# Mutating an antibody Fv against a Rhizopus NmrA-like protein

The target is an NmrA-like domain-containing protein from Rhizopus: MHTTIITNGDSLLGYAVAFKFLTTSKSESRKYRIFCREKQTLKELELLGAEVIETDYKDEALMCRMLRGVSYIMLVPEYSSNRIKEAQLIMECAKKEKVDYMTLFS

The starting Fv, numbered sequentially along its heavy (H:) and light (L:) chains, is: VH: QVQLVQSGAEVKKPGASVKVSCKASGYTLTDNALTWVRQAPGQGLEWMGWILLGSGIANYAQRLQGRVTMTTDTSTSTAYMELRSLRSDDTAVYYCARLVQVGDYPRDVVFDPWGQGTLVTVSS VL: DIQMTQSPSSLSASVGDRVTITCRASQSIRSNLNWYQQKPGKAPKLLISAASTLQSGVPSRFSGSGSGTDFTLTISSLQPDDFATYYCQQSFTFRYTFGQGTKLEIK

Here is the predicted structure of the unmutated complex.
């Protein structure tokens, strides 16, 4: 079982990436965990089988817990003033939890 | 300033396909999204779908799923909308528009600017 | 999909009138609502984003208000250039929907 994180799933790019993987993936060995600020806007992704996690990207304890055992992170930046801080926390937790792979969309 | 310039008007028969282009001019838009909206004569606006210019990932309105394909050519900053199996009720002006986030909140997305529109007439 | 219902469908008014157009969503869309103006033969033009944020270059006689399910576009003193069709559009989901439009005509 391989868990992939997709960040900013309530952004246009994050949603598009998540939707594409969820609708084209046929592997039962892959699970998708989608980070967002407001999960009510992502009910379609939940119906497609994603685990949607609401976070403001500031809670280190939650972030590290959600990255524990994760195989892959798709770090999707947002066009916002907070994108650098969000990426920094995720990268710090990924190092601590020894995540195998991370792709930065930039 | 970004401008969106669309291909010219088309006349098609039922059963044919149409492919409308939308080119961004001014600056290259590698991480932007475009949306397509159509308007039948005397009718309102109908959202058709959107596409990310960089990745080519698209999402379509459910009513059009299976008949519409949106693609991009990132080297020319051009998006394409293809509608297949045309019917007379597909007669409309087809607009492209840029999807842009206008603040720090992901759902503060607007359609701005719009292309000039492309009339597609489907008649036998 | 989220249904957007505008009222009225058409409206006749005189220059100088205060005009109010409403838009109702079938579920809460918070403040994720945009207003567009469209003149005959032209592409729509963005007027207001996020329910109430007036876009650059749009006259201050235009204003927007509301949140949740009920939204209002107001023109405080109608000018000849304001005769057009107005559309609301929700951005709460990535499956965007428009209201059916409100045609504003000269009386």
């Amino acid at each position: 079982m391989h868990t992939t994180i997709i960040t900013n799933g309530d952004s246009l790019l994050g949603y598009a990436v998540a939707f594409k993987f969820l609708t084209t993936s046929k592997s039962e060995s892959r699970k998708y965990r989608i980070f967002c600020r407001e999960k009510q806007t992502l009910k379609e992704l939940e119906l497609l089988g994603a685990e949607v996690i609401e976070t403001d990207y500031k809670d280190e304890a939650l972030m590290c817990r959600m990255l524990r055992g994760v195989s892959y992170i798709m770090l999707v930046p947002e066009y916002s003033s907070n994108r650098i801080k969000e990426a920094q926390l995720i990268m710090e937790c990924a190092k601590k939890e020894k995540v195998d792979y991370m792709t930065l969309f930039s | 300033q970004v401008q969106l310039v669309q291909s010219g008007a088309e006349v098609k028969k039922p059963g044919a396909s149409v492919k409308v282009s939308c080119k961004a001019s001014g600056y290259t838009l590698t991480d932007n999204a475009l949306t397509w909206v159509r308007q039948a004569p005397g009718q309102g606006l109908e959202w058709m779908g959107w596409i990310l210019l960089g990745s080519g990932i698209a999402n379509y309105a459910q009513r059009l799923q299976g008949r519409v394909t949106m693609t991009t050519d990132t080297s020319t900053s051009t998006a394409y909308m293809e509608l297949r199996s045309l019917r007379s009720d597909d007669t409309a002006v087809y607009y492209c528009a840029r999807l842009v986030q206008v603040g720090d909140y992901p759902r503060d997305v607007v359609f701005d600017p719009w292309g000039q529109g492309t009339l597609v007439t489907v008649s036998s | 999909d989220i249904q957007m219902t505008q009222s009225p469908s058409s409206l006749s008014a005189s220059v100088g009138d205060r005009v109010t157009i409403t838009c109702r969503a079938s579920q809460s869309i918070r403040s994720n609502l945009n207003w567009y103006q469209q003149k005959p033969g032209k592409a729509p033009k963005l007027l207001i984003s996020a329910a109430s944020t007036l876009q650059s270059g749009v006259p201050s006689r235009f204003s927007g208000s509301g949140s949740g399910t009920d939204f209002t576009l107001t023109i405080s003193s109608l000018q000849p250039d304001d005769f057009a069709t107005y559309y609301c559009q929700q951005s709460f989901t990535f499956r965007y929907t428009f209201g059916q439009g409100t045609k504003l005509e000269i009386k």

All structures and outcomes described here are computed predictions, unverified by measurement.

## Trial 1: H:Asn32→Asp + H:Asp104→Glu + L:Arg95→Lys

With these three mutations, the binder is predicted to grip the target about as well as the starting design, which remains the current lead. Neither heavy-chain position holds a steady contact, before or after. L:Arg95 forms a salt bridge with target Glu44, which the shorter lysine only grazes.

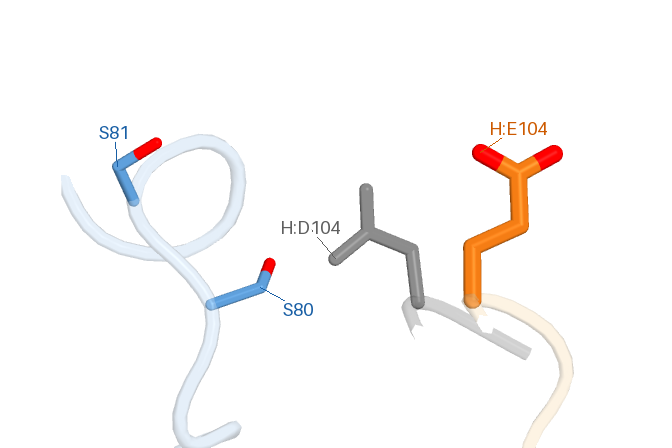
H:Asp104→Glu is shown with the old side chain gray, the new one orange, and target Ser80 and Ser81 blue. Dashes in these pictures mark polar contacts in a single prediction; a bond that most other predictions lack is treated as absent in the text.

## Trial 2: H:Leu99→Val

For H:Leu99→Val, predicted binding is flat, and leucine stays. Both side chains merely brush target Leu12, so shortening this one probably costs little hydrophobic contact.

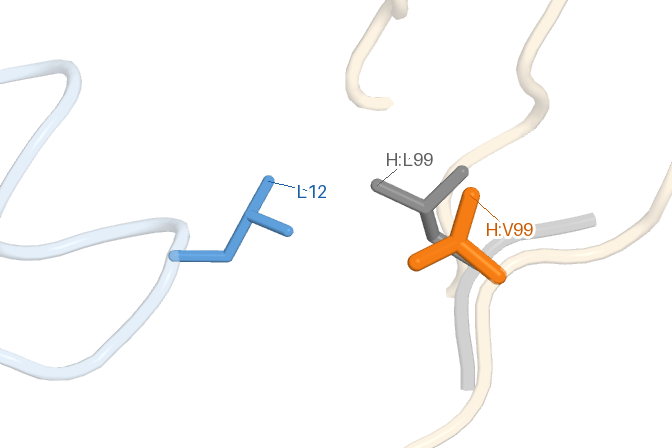
H:Leu99→Val is shown with target Leu12.

## Trial 3: H:Asp31→Gly + H:Trp50→Met + H:Leu52→Arg + L:Phe94→Thr

In the model, this combination appears to compromise binding, and the variant cannot be placed reliably. In the current lead, H:Trp50, H:Leu52 and L:Phe94 surround target Leu12, while H:Asp31 has no stable partner. Removing two aromatic rings and adding a charge plausibly disrupts that hydrophobic cluster.

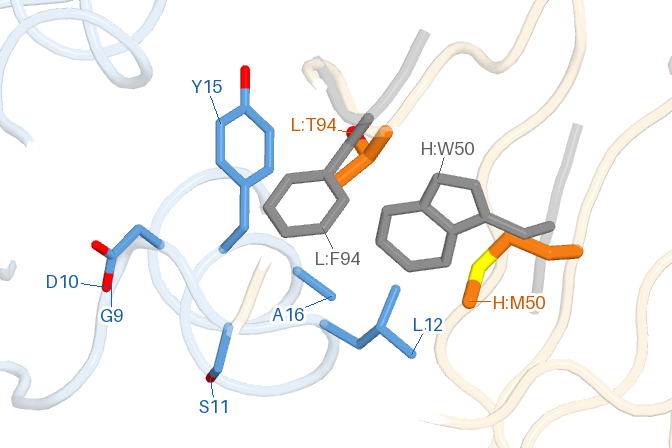
L:Phe94→Thr + H:Trp50→Met is shown with target Leu12, Tyr15 and Ala16.

## Trial 4: H:Gln101→Val

With H:Gln101→Val, the binder is predicted to rank above the current lead, and it takes that place. Glutamine grazes target Tyr79, whereas valine grazes Leu12. The pose shifts, adding packing of L:Phe92 against target Gln40 and of L:Arg95 against Glu44. The gain may owe more to this repositioning than to valine's own contact.

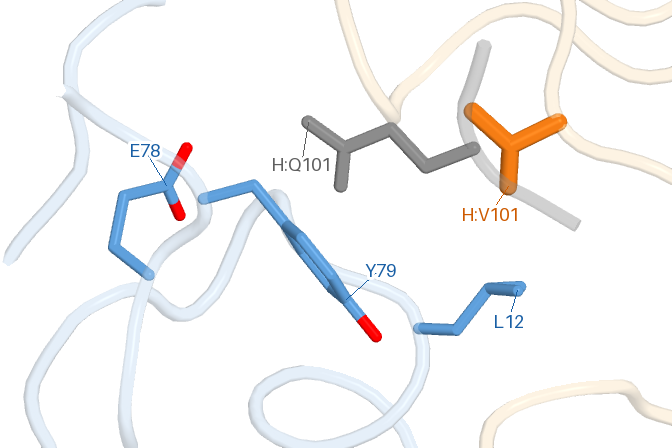
H:Gln101→Val is shown with target Leu12, Glu78 and Tyr79.

## Trial 5: H:Leu52→Pro + H:Tyr105→Gln + L:Arg95→Tyr

Against the current lead, this variant's computed binding is judged far worse, and its pose is uncertain. Beforehand, H:Leu52 lies against target Leu12 and Leu13, H:Tyr105 meets Glu38, and L:Arg95 pairs with Glu44. Proline may distort its loop and tyrosine cannot replace the salt bridge, but these effects cannot be separated.

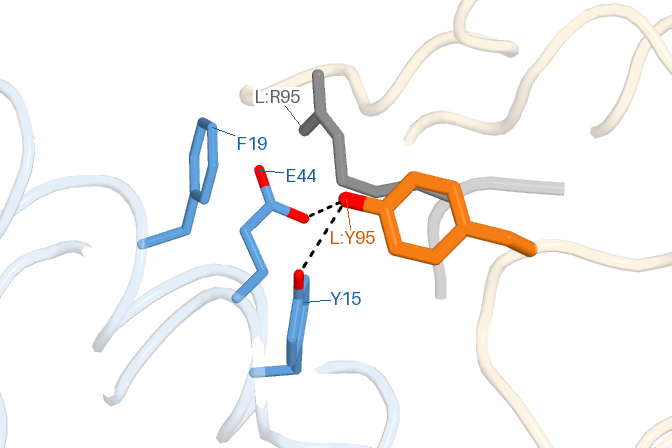
L:Arg95→Tyr is shown with target Tyr15, Phe19 and Glu44.

## Trial 6: H:Ser55→Asp + L:Arg30→Asp + L:Phe94→Glu

What these acidic mutations produce is far weaker predicted binding, with no dependable pose. In the current lead, H:Ser55 brushes target Leu13, L:Arg30 pairs with Glu38, and L:Phe94 nestles among Asp10, Ser11, Leu12, Tyr15 and Leu42. New carboxylates would probably repel Glu38 and Asp10 and be costly to bury.

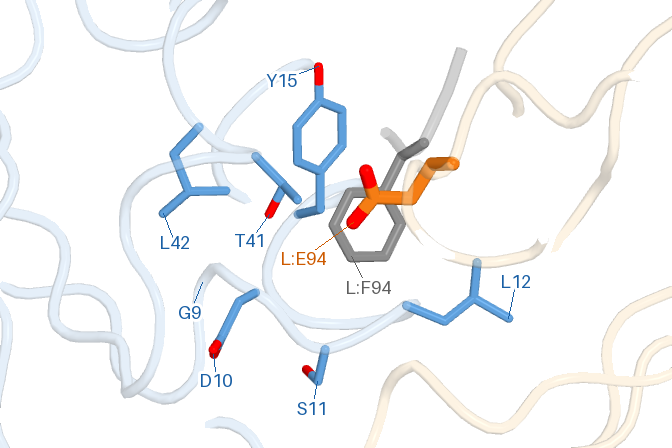
L:Phe94→Glu is shown with target Asp10, Leu12, Tyr15 and Leu42.

## Trial 7: H:Asp31→Tyr + H:Arg107→Asn + L:Phe94→Tyr

With these mutations, the binder is expected to grip the target far worse. H:Asn107 loses arginine's salt bridge to target Glu38 and scarcely reaches the surface. L:Tyr94 gains a hydrogen bond to the target's Asp10 backbone but leaves Leu42, while H:Tyr31 makes no lasting contact. Either loss could contribute.

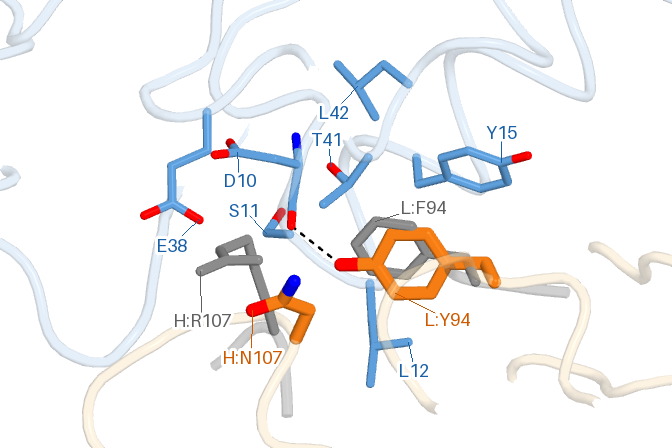
L:Phe94→Tyr + H:Arg107→Asn is shown with target Asp10, Glu38 and Leu42.

## Trial 8: H:Asn32→Asp + H:Asp104→Gln + H:Val109→Phe + L:Arg95→Lys

For this set, predicted binding is up, and all four mutations enter the current lead. H:Phe109 reaches target Leu12, where valine has no steady contact. L:Lys95 keeps the salt bridge to target Glu44 and adds packing against Phe19. H:Arg107 gains a salt bridge to target Glu78 and a backbone hydrogen bond to Glu38, while H:Asp32 and H:Gln104 remain unengaged. Fuller burial of Leu12 is a plausible cause, although no mutation is isolated.

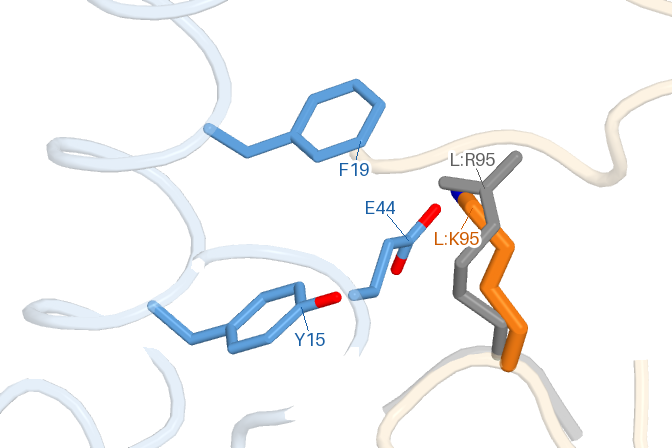
L:Arg95→Lys is shown with target Tyr15, Phe19 and Glu44.

## Trial 9: H:Arg107→Lys + L:Arg30→Tyr + L:Phe94→Leu + L:Tyr96→Arg

As modelled, these mutations appear to compromise binding severely. The pose shifts, H:Lys107 pairs with target Asp10 instead of Glu78, and L:Tyr30 trades the Glu38 salt bridge for contact with Lys43. L:Leu94 moves from target Leu12 and Leu42 toward Phe19, and L:Arg96 loses tyrosine's faint contact with Leu12. H:Tyr105 also loses its hydrogen bond to target Glu78. New packing elsewhere apparently cannot compensate.

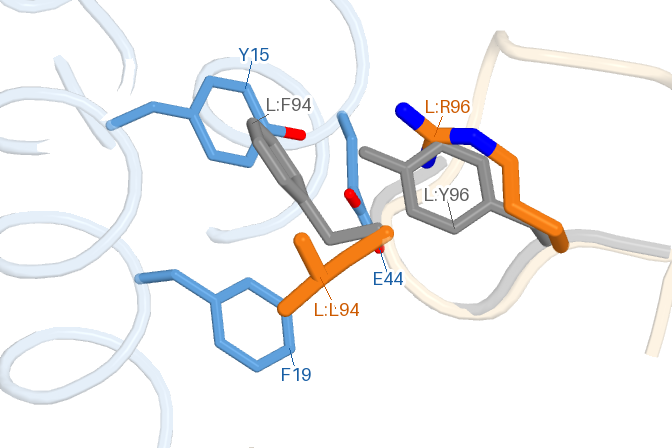
L:Phe94→Leu + L:Tyr96→Arg is shown with target Tyr15, Phe19 and Glu44, the old binder superposed on the new pose.

## Trial 10: H:Tyr105→Ile + H:Arg107→Asn + L:Phe92→Trp + L:Phe94→Pro

With these four mutations, the binder is predicted to rank far below the current lead. The heavy-chain replacements give up both polar links to target Glu78, and L:Pro94 retains only Leu12 and Tyr15 from phenylalanine's pocket. The larger L:Trp92 adds contact with target Glu38, seemingly too little to offset this.

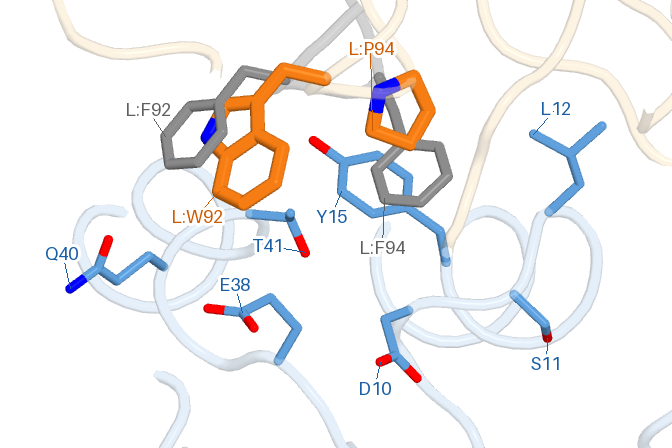
L:Phe94→Pro + L:Phe92→Trp is shown with target Leu12, Tyr15, Glu38, Gln40 and Thr41.

## Trial 11: H:Arg107→Leu + L:Phe92→Tyr + L:Phe94→Leu

This variant's computed binding is judged far worse than the current lead's, and no trustworthy pose emerges. Leucine can supply neither the charge that H:Arg107 offers target Glu78 nor the ring that L:Phe94 sets beside Tyr15. Whether L:Tyr92 preserves the packing against target Gln40 and Thr41 is unknown.

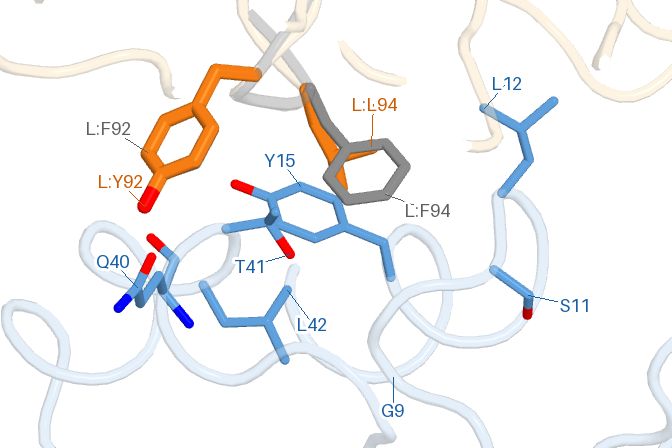
L:Phe94→Leu + L:Phe92→Tyr is superposed on the earlier pose, with target Leu12, Tyr15, Gln40 and Thr41.

## Trial 12: H:Tyr105→Asn

What H:Tyr105→Asn produces is weaker predicted binding. Tyrosine rests against target Arg37 and Glu38 and hydrogen-bonds to Glu78, whereas asparagine holds none of them, probably because it is too short. The light chain's contacts with target Leu42 and Phe19 also lapse, suggesting that the ring steadies the wider interface.

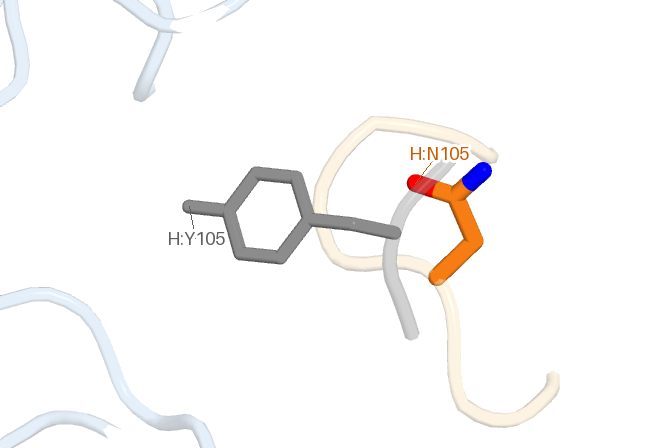
H:Tyr105→Asn is shown with the old binder superposed on the new pose and no target residue near enough to draw.

## Trial 13: L:Phe94→Tyr

With L:Phe94→Tyr alone, the binder is predicted to grip the target far worse. Tyrosine hydrogen-bonds to the backbone of target Asp10 and Leu12 but loses Leu42, and H:Arg107 loses its backbone hydrogen bond to Glu38. In this background, accommodating the hydroxyl seems to cost more than the new bonds return.

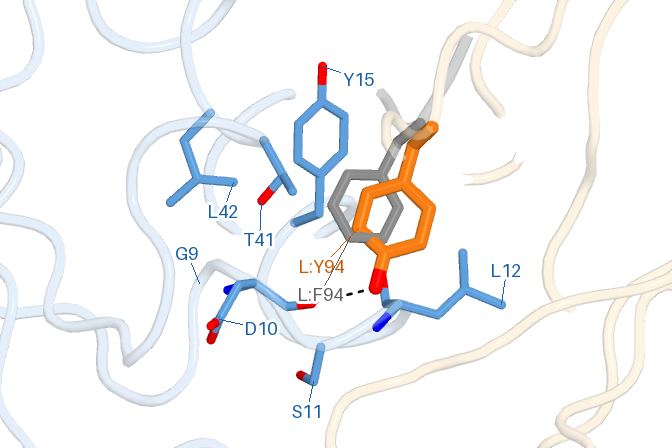
L:Phe94→Tyr is shown with target Asp10, Leu12, Tyr15 and Leu42.

## Trial 14: H:Trp50→Phe + H:Ile57→Tyr + H:Leu99→Trp + L:Phe92→Asn

For this combination, predicted binding is sharply down, and the pose is unresolved. The three original heavy-chain residues together cover target Leu12, Ala16 and Phe105, while L:Phe92 covers Gln40 and Thr41. The heavy-chain replacements remain largely hydrophobic, so poor shape may be responsible, as may the lost light-chain ring.

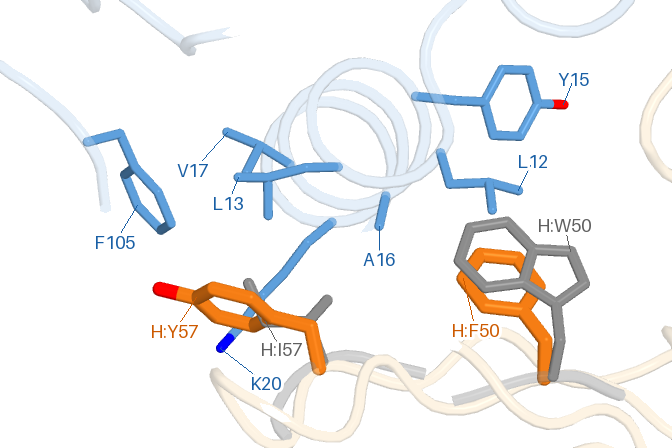
H:Ile57→Tyr + H:Trp50→Phe is superposed on the earlier pose, with target Leu12, Ala16 and Phe105.

## Trial 15: H:Leu52→Pro + H:Arg107→Glu + L:Phe92→Trp

In the model, these mutations appear to compromise binding greatly, leaving no reliable placement. H:Glu107 would probably repel target Glu78, arginine's partner, and H:Pro52 may disturb packing against Leu12 and Leu13. The effect of a larger ring beside target Gln40 and Thr41 cannot be distinguished.

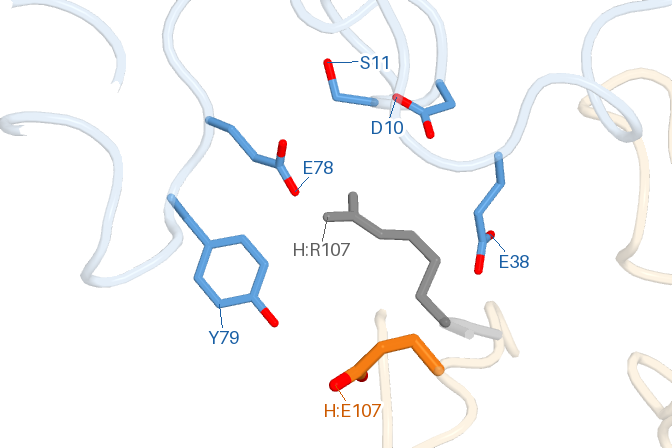
H:Arg107→Glu is superposed on the earlier pose, with target Asp10, Glu38 and Glu78.

## Trial 16: H:Leu34→Ile + H:Ala58→Pro + L:Phe94→Tyr

With these mutations, the binder is predicted to rank above the current lead, and all three are kept. L:Tyr94 now hydrogen-bonds to the backbone of target Asp10 while retaining Leu42, and H:Arg107 bonds to that backbone without releasing Glu38. Neither mutated heavy-chain position contacts the target steadily. Since tyrosine alone fares far worse, one or both may adjust the loops to accommodate it, though the contacts do not show how.

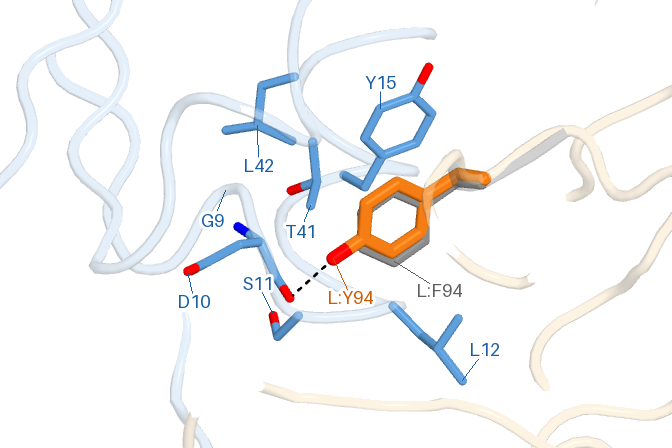
L:Phe94→Tyr is shown with target Asp10, Leu12, Tyr15 and Leu42.

## The final design and what the target favors

The best design combines the mutations of trials 4, 8 and 16, has a confidently modelled interface, and is predicted to bind far better than the start: VH: QVQLVQSGAEVKKPGASVKVSCKASGYTLTDDAITWVRQAPGQGLEWMGWILLGSGIPNYAQRLQGRVTMTTDTSTSTAYMELRSLRSDDTAVYYCARLVVVGQYPRDFVFDPWGQGTLVTVSS VL: DIQMTQSPSSLSASVGDRVTITCRASQSIRSNLNWYQQKPGKAPKLLISAASTLQSGVPSRFSGSGSGTDFTLTISSLQPDDFATYYCQQSFTYKYTFGQGTKLEIK

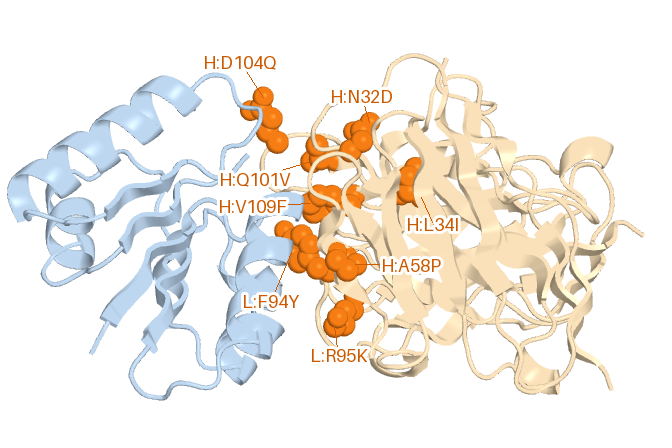
The final complex is shown with the target pale blue, the binder pale orange, and side chains that differ from the start as orange spheres.

The predictions favor a hydrophobic enclosure of target Leu12 by H:Trp50, H:Leu52, H:Leu99 and H:Phe109, with H:Ile57 covering Ala16. An aromatic ring at L:94 completes it, preferably reaching target Leu42. Tyrosine is favored there only alongside H:Ile34 and H:Pro58.

Around this core, the predictions favor positive charge facing the target's glutamates: H:Arg107 at Glu78, L:Arg30 at Glu38, and lysine or arginine at L:95 for Glu44. The rings of H:Tyr105 and L:Phe92 add packing against the target's stretch from Arg37 to Thr41.

They disfavor shortening H:Tyr105 to asparagine and, on evidence from combined mutations only, replacing H:Arg107, placing acids opposite the target's acids, putting proline or arginine at H:52, or removing the ring at L:94.